# Redesigning a minibinder for a Brevundimonas Crp/Fnr regulator

Our target was a Crp/Fnr family transcriptional regulator from Brevundimonas.

Target sequence: MIVEGTDLHEAIRAALGCSPDVARAVAVHANARHYTAQAQILRADDRAEAAWLVMVGRAQALAYTVDGQMVLIHEYRVGDLFGAVGPAEVWPVEAAVIAAEPTSAACVPAADFVLLVDRHGSLGLLLVGSLLRQLRATSMRMINRTTLSAPGRVYAELLRLARLGDGKTIRPAPVHAALAVTVQSTRETVSRAVNALERRGIVRRENDTLLIVAAQRLEEMVI

Starting binder: SFFDEFFLFLFTEDEFDFILRFFDYLERNFSPKLSKKERRRFELYKEDFKELFKNFFSPSFFKS

Structure prediction before any mutation:
Amino acid sequence: MIVEGTDLHEAIRAALGCSPDVARAVAVHANARHYTAQAQILRADDRAEAAWLVMVGRAQALAYTVDGQMVLIHEYRVGDLFGAVGPAEVWPVEAAVIAAEPTSAACVPAADFVLLVDRHGSLGLLLVGSLLRQLRATSMRMINRTTLSAPGRVYAELLRLARLGDGKTIRPAPVHAALAVTVQSTRETVSRAVNALERRGIVRRENDTLLIVAAQRLEEMVI
Amino acid sequence: SFFDEFFLFLFTEDEFDFILRFFDYLERNFSPKLSKKERRRFELYKEDFKELFKNFFSPSFFKS
């Protein structure tokens, strides 16, 4: 959620890591959009008519197999762009985009986004960076799906979350249902895995954080 | 499940093709507008993309 009193251009600048001038240019064409958890941002098969920049929260592109199983295609974090971000082609392919938690995004009509990229080469470069981060994450998620057990994917994700900070502390402690979507498992499987780590003294809950006490042991369990 | 892995592979393959075409688009349309530092960064992104492509289509991805 955008903090009350924050100008749209400053939220854009913070999310993109761009110059103030680029942020102001984007803000002229942007509308802030606010989504509650689980709100649908884009329907499956809808042609995107705008580009979204995540400023707060996160969103997920989700698709369903023919037998009804949900598949996570992409996760969009602060600074990521999705929707009509490329020349002439809809991306992502046939996936609904859902707010995974309360999410605020800058929404720029497709034509305006193309104009902005055309005027500001640095914005085009930031877009490439965002697309590569997304591709890397999706590729890794697929590799983990093919090479790791469901508990192994939970352990890998906990280590990844800790590495965003000091390598040991996850703030806030992950909600098990949300972690299940990220690792492509069930809430029950995630809960069993985390509870087992806790019983074995490998992780510990402290208030609203999860501390990895034995990171080396956890790394060895990523199988 | 197998279906999850197969579906994600097909989607990711399409994304590699899309991003390759997007690099071509940016090269043709924005290369003269980038500073020397920005151009260097763009070339590094192209190298990162090639490495991701190589790793994604590695034989180990399809372990039996």

All structures and binding effects here are model predictions, and experiments might show something different.

## Round 1: T12A/P59F

We began with a replacement in each binder helix. Thr12, in the first, grazed the target's Leu135, Thr138 and Ser139, while Pro59, in the second, had no lasting contact.

The pair was predicted to improve binding and gave us a new parent sequence. Ala12 made no stable contact, but Phe59 rested against target Ile143. Added hydrophobic contact or the removal of a helical proline may have helped, though neither replacement was tested alone.

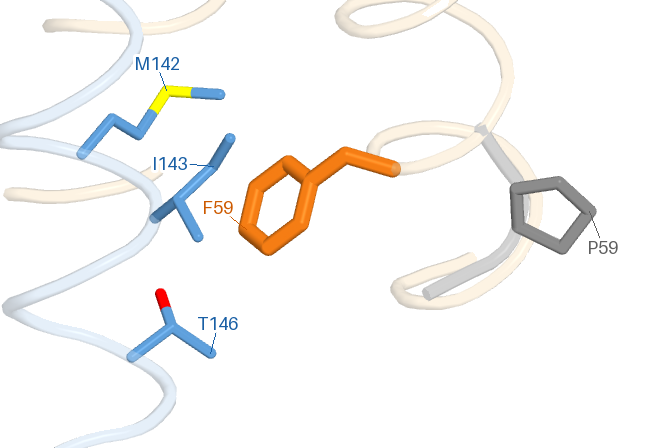
P59F near target Met142, Ile143 and Thr146, with the old binder overlaid on the new pose, the old side chain gray, the new one orange and target residues blue. In every panel, a dashed line is a polar contact in that particular model; the text goes by what most predictions agree on, which may be fewer bonds.

## Round 2: F30I/F49E

Next came two binder phenylalanines. Phe30, ending the first helix, lay against target Val117 and Asp118, and Phe49, in the second, against Leu132.

Predicted affinity hardly moved, so the parent sequence stayed. Ile30 touched target Asp118 and Gly121, and Glu49 still reached Leu132, perhaps through the nonpolar stem of its side chain.

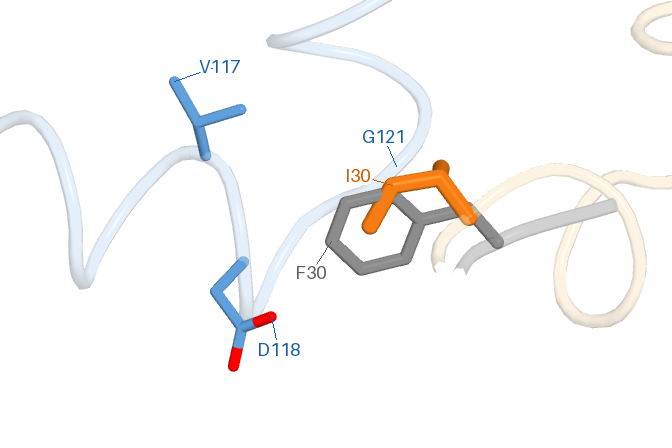
F30I beside target Val117, Asp118 and Gly121.

## Round 3: E5H/F42N

Glu5, early in the binder's first helix, brushed target Arg145 and Thr146. Phe42, in the second helix, leaned on target Leu125.

This variant was predicted to bind far more weakly and was dropped. It could not be placed reliably on the target, so there were no new contacts to read. Polar asparagine may have spoiled the packing around Leu125, but His5 could share the blame.

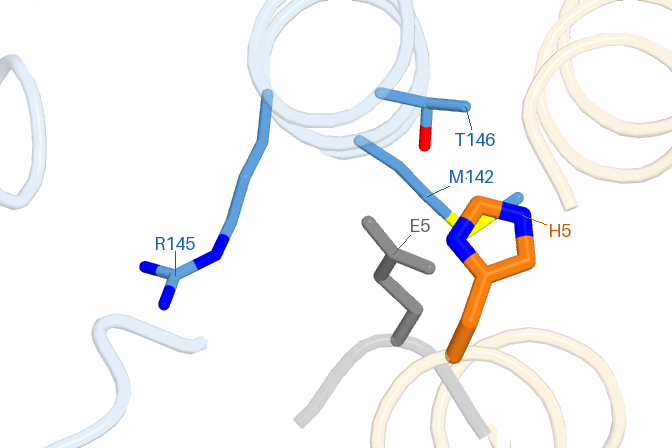
E5H overlaid on the parent's pose, with target Met142, Arg145 and Thr146.

## Round 4: F22Y/E38D

Here the binder's Phe22 sat among target Pro87, Leu127 and Val128, while Glu38, in the second helix, met Ser122 and Leu125.

The result was a near tie by the score, and we kept the parent sequence. Tyr22 held those contacts and added a hydrogen bond to the backbone of target Val85; the shorter Asp38 touched only Leu125. A new hydrogen bond need not pay off, since its partners must give up water.

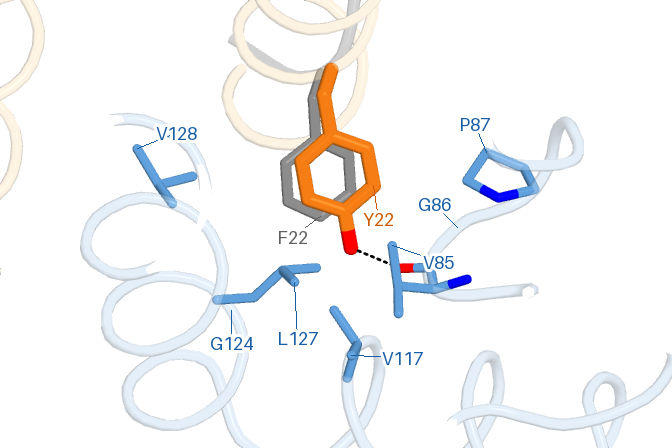
F22Y among target Val85, Gly86, Pro87, Val117, Gly124, Leu127 and Val128.

## Round 5: F3E

What about Phe3, near the binder's amino terminus, which had no regular partner on the target?

With glutamate there, predicted affinity increased, and the replacement was carried forward. Glu3 lay near the target's Asp67, another negative charge, so the contacts did not explain the gain.

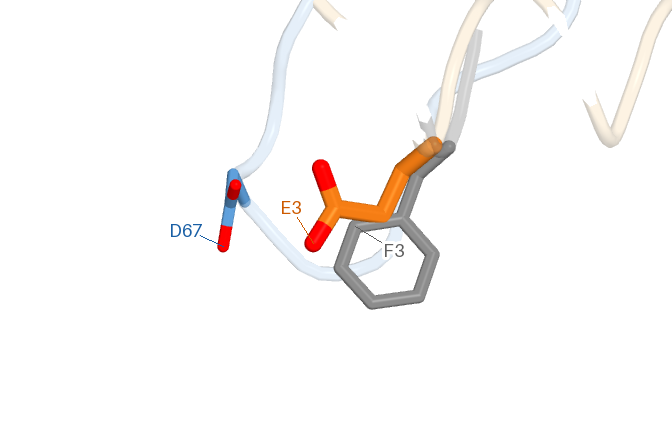
F3E near target Asp67.

## Round 6: E15L/Y25F/F30W/L34F

In the binder's first helix, Glu15 hydrogen-bonded to target His74 and touched Trp91, Tyr25 met Pro87 and hydrogen-bonded to Asp118, and Phe30 covered Val117, Asp118 and Gly121. Leu34, in the binder's connecting loop, also touched Gly121.

Together, the replacements were predicted to improve binding, and all entered the parent sequence. Leu15 now lay against target Gln134 and Leu135, while Phe25 skimmed Val117 and Asp118. Trp30 hydrogen-bonded to the Asp118 backbone and spread over Arg119, His120 and Gly121, and Phe34 reached Gly121 and Leu125. Large rings plausibly suited the open surface around a glycine, but we cannot credit any one replacement.

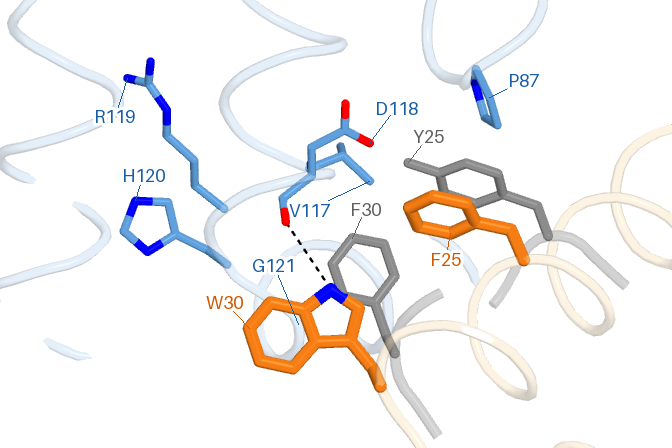
F30W and Y25F with target Pro87, Val117, Asp118, Arg119, His120 and Gly121.

## Round 7: F16W/L26I

Staying in the first helix, Phe16 rested on target Leu135, and Leu26 on target Gly124.

The variant was inferior by the score and was set aside. Trp16 kept the Leu135 contact, whereas Ile26 left Gly124 and only grazed Val128. Isoleucine branches close to the backbone and may have fitted less well, although the bulkier tryptophan could also have mattered.

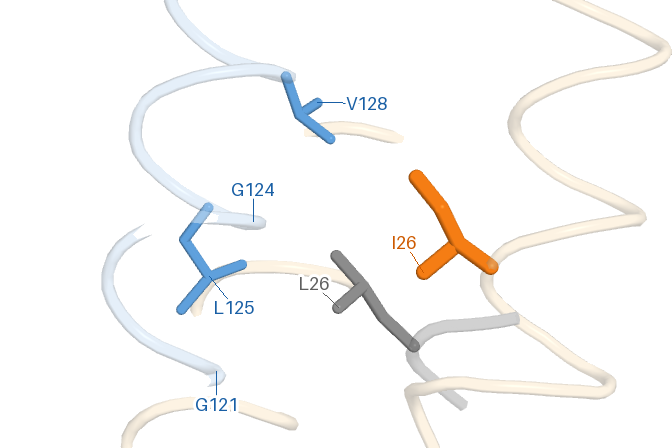
L26I beside target Gly121, Gly124, Leu125 and Val128.

## Round 8: D14E

Asp14, in the binder's first helix, had no persistent target contact at this stage.

Lengthening it left predicted affinity essentially unchanged, and the parent sequence stood. Glu14 found no partner either, so the same charge on a longer arm apparently made little difference.

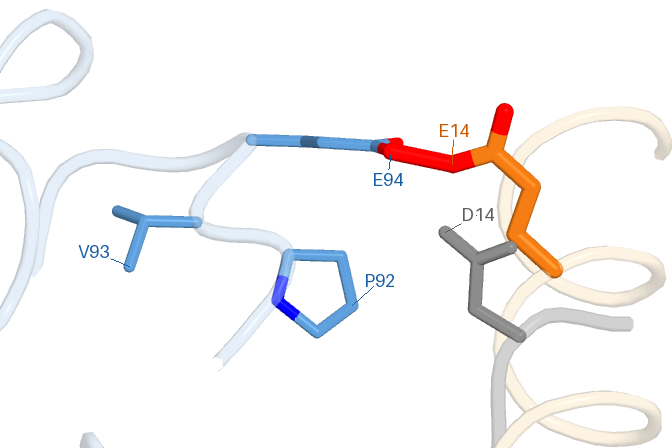
D14E with target Pro92, Val93 and Glu94.

## Round 9: L26H

Now the binder's Leu26, lying against target Gly124, was replaced on its own.

Histidine was predicted to impair binding, so leucine stayed. His26 touched Gly121 and Gly124, but elsewhere the binder lost Glu3's hydrogen bond to target Val66, Phe11's contact with Thr138 and Phe22's with Val117. A polar ring may have sat awkwardly against this glycine surface and shifted the helix.

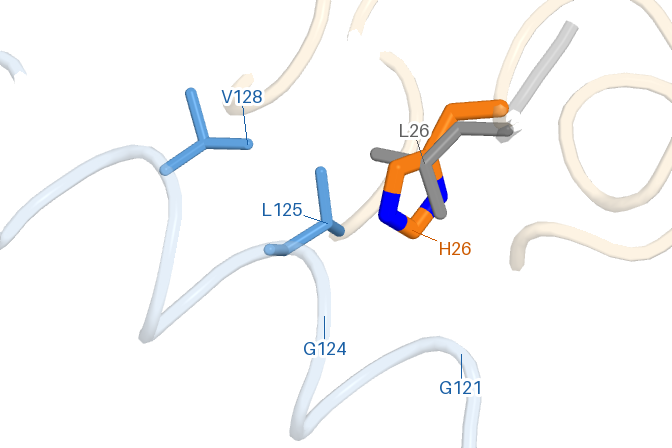
L26H facing target Gly121, Gly124, Leu125 and Val128.

## Round 10: L15F/I19P/L26E/E38Q

These binder positions all faced one target helix. Leu15 touched its Gln134 and Leu135; Ile19 its Leu131, Leu132 and Leu135; Leu26 its Gly124; and Glu38 its Leu125.

Predicted affinity decreased sharply, no dependable pose emerged, and the variant was discarded. A mid-helix proline breaks backbone hydrogen bonding, and a charge at position 26 could be costly to bury. Both were suspects, but neither was isolated.

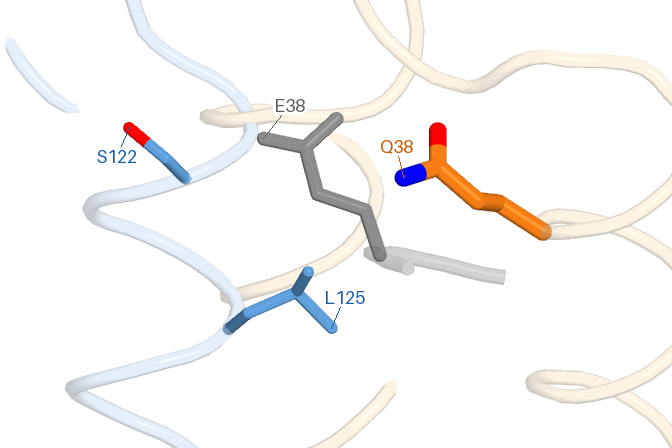
E38Q overlaid on the parent's pose, with target Ser122 and Leu125.

## Round 11: L8F

Back near the start of the first helix, Leu8 contacted target Ile73 and Met142.

Phenylalanine was predicted to bind about equally well and was not adopted. It kept both partners and added target Val71, Leu72, Thr138 and Arg141. However, binder Glu3, Asp4 and Ile19 each lost an interaction, which may have cancelled the local gain.

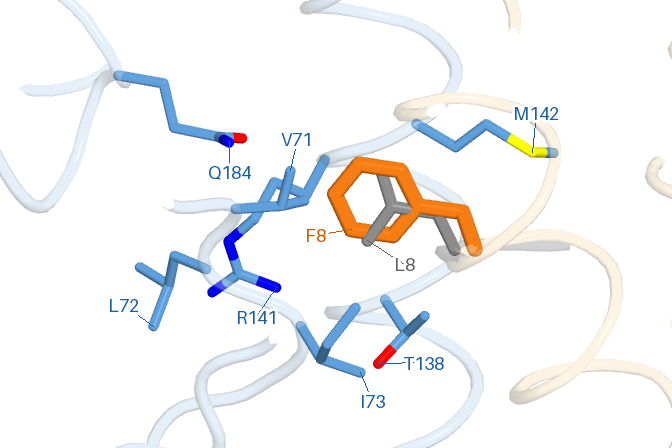
L8F among target Val71, Leu72, Ile73, Thr138, Arg141, Met142 and Gln184.

## Round 12: F18T/F22S

Consider two binder rings a helical turn apart. Phe18 touched target Val85, Gly86, Ala88 and Leu131, and Phe22 touched Pro87, Val117, Gly124, Leu127 and Val128.

The variant was predicted to bind more tightly and became the parent sequence. Thr18 met target Val90 and Leu131, while Ser22 made only glancing contacts. Elsewhere, binder Phe7 gained target Ile73, and Leu15 gained Leu131. Perhaps less bulk beside the target's loop let the rest of the helix settle better.

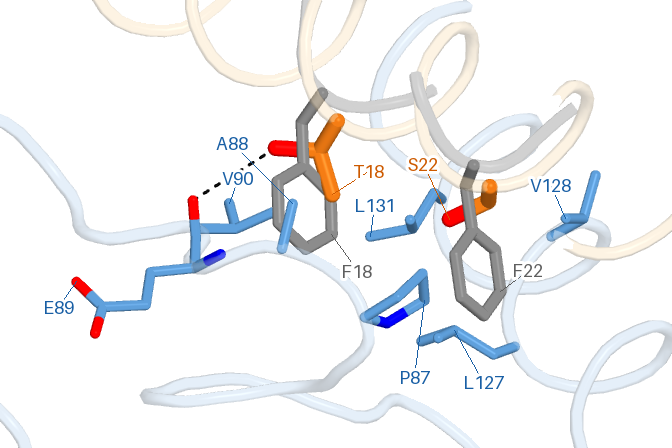
F18T and F22S with target Pro87, Ala88, Glu89, Val90, Leu127, Val128 and Leu131.

## Round 13: A12V/T18D/Y45F/F59G

In the first helix, Ala12 brushed target Leu135 and Thr138, and Thr18 met Val90 and Leu131. In the second, Tyr45 covered target Leu125, Val128, Gly129 and Leu132, and Phe59 covered Met142, Ile143 and Thr146.

The combination was predicted to impair binding and was not kept. Val12 pressed against Leu135 and Thr138, and Phe45 retained the tyrosine's partners. But Asp18 moved to target Ala88, and Gly59 lost touch with the target. Losing the ring at 59 or adding charge at 18 were plausible causes.

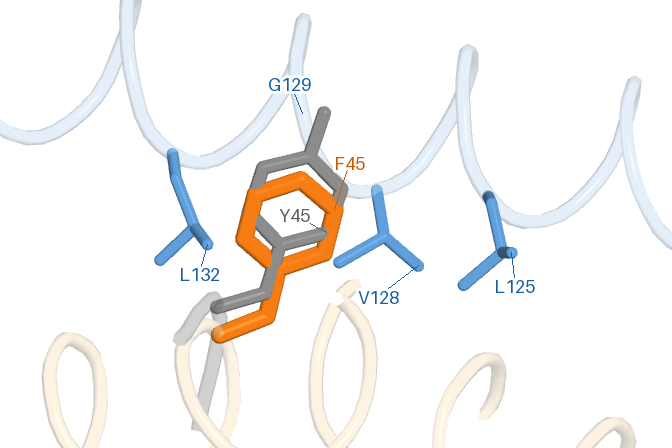
Y45F against target Leu125, Val128, Gly129 and Leu132.

## Round 14: D4N/L26Y/Y45R/F56Y

The binder's Asp4 touched target Val71 and formed a salt bridge with Arg145, while Leu26 faced Gly124. On the second helix, Tyr45 lay along the target patch from Leu125 to Leu132, and Phe56 met Met142.

This variant was far inferior by the score, leaving the parent sequence in place. Without a trustworthy pose, we can only infer why: asparagine could not keep the salt bridge, and arginine brought charge to a hydrophobic patch. Either new tyrosine might also have contributed.

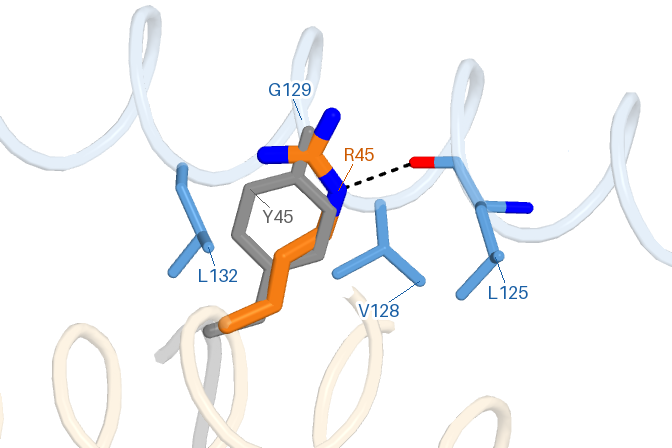
Y45R with target Leu125, Val128, Gly129 and Leu132.

## Round 15: F7L/L26Y

Binder Phe7 lay across the target's strands, at Ala63, Tyr64, Val71 and Ile73. Farther along the first helix, Leu26 still met Gly124.

Predicted affinity decreased, and neither replacement was retained. Leu7 reached only target Thr65, while Tyr26 touched Val117, Gly124 and Val128. Binder Phe11 also traded target His74 and Thr138 for Glu94 and Ala95. Poorer coverage of the strands, crowding at 26, or both may have displaced the helix.

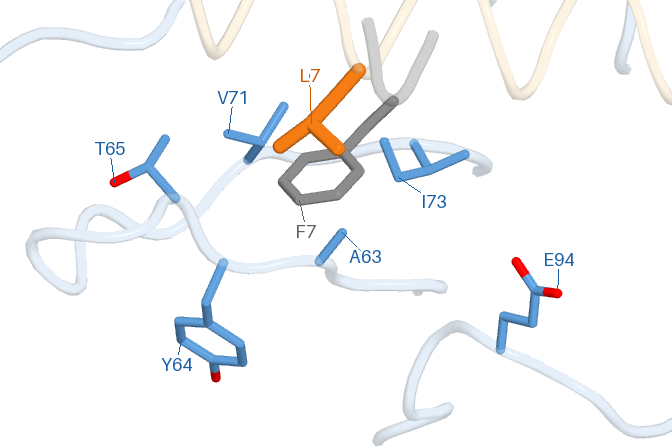
F7L beside target Ala63, Tyr64, Thr65, Val71, Ile73 and Glu94.

## Round 16: E5L

In the parent sequence, the first helix's Glu5 hydrogen-bonded to target Thr146.

Leucine was predicted to improve binding, and we kept it. Leu5 nestled against target Met142, Arg145 and Thr146. New hydrogen bonds joined binder Ser1's backbone to Arg145 and binder Asp4 to Gln184. Nonpolar packing probably suited this site better than the glutamate's hydrogen bond.

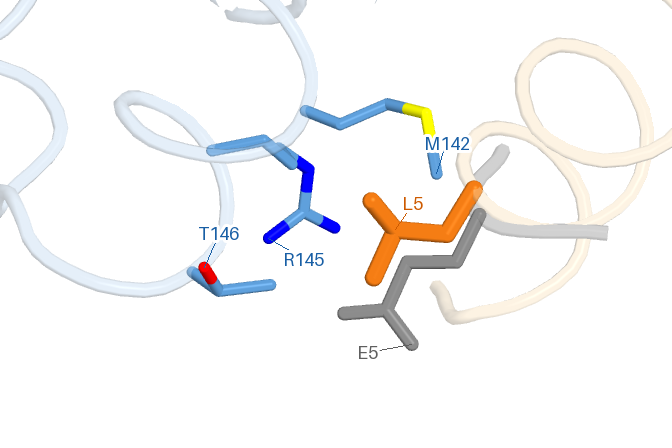
E5L against target Met142, Arg145 and Thr146.

## What this target wants

Round 16 gave the best design, carrying F3E/E5L/T12A/E15L/F18T/F22S/Y25F/F30W/L34F/P59F. It was far superior to the start by the score, with a confidently predicted interface.

Final binder: SFEDLFFLFLFAEDLFDTILRSFDFLERNWSPKFSKKERRRFELYKEDFKELFKNFFSFSFFKS

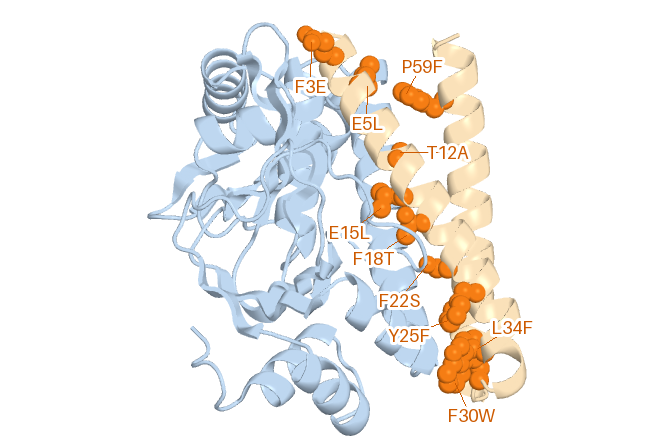
The final complex, with the target pale blue, the binder pale orange and side chains that differ from the start as orange spheres.

So what should you take away? The predictions favored a long hydrophobic face. Binder Leu5, Leu8, Phe9, Phe56 and Phe59 gathered around target Met142, while Leu15, Phe16, Ile19, Phe42, Tyr45 and Leu52 followed the target helix from Leu125 to Leu135. Binder aromatics covered both ends, with Phe7 and Phe11 on the target's strands and Trp30 and Phe34 near Gly121. The binder's Asp4 and Asp48 added salt bridges to target Arg145 and Arg136, respectively.

The predictions also favored small side chains at binder positions 18 and 22, tested as a pair, glutamate at 3, and leucine at 26, where every alternative appeared in an inferior variant. Mostly on evidence from combined replacements, they argued against a mid-helix proline, polar or charged replacements at 42 and 45, and removing the rings at 7 and 59.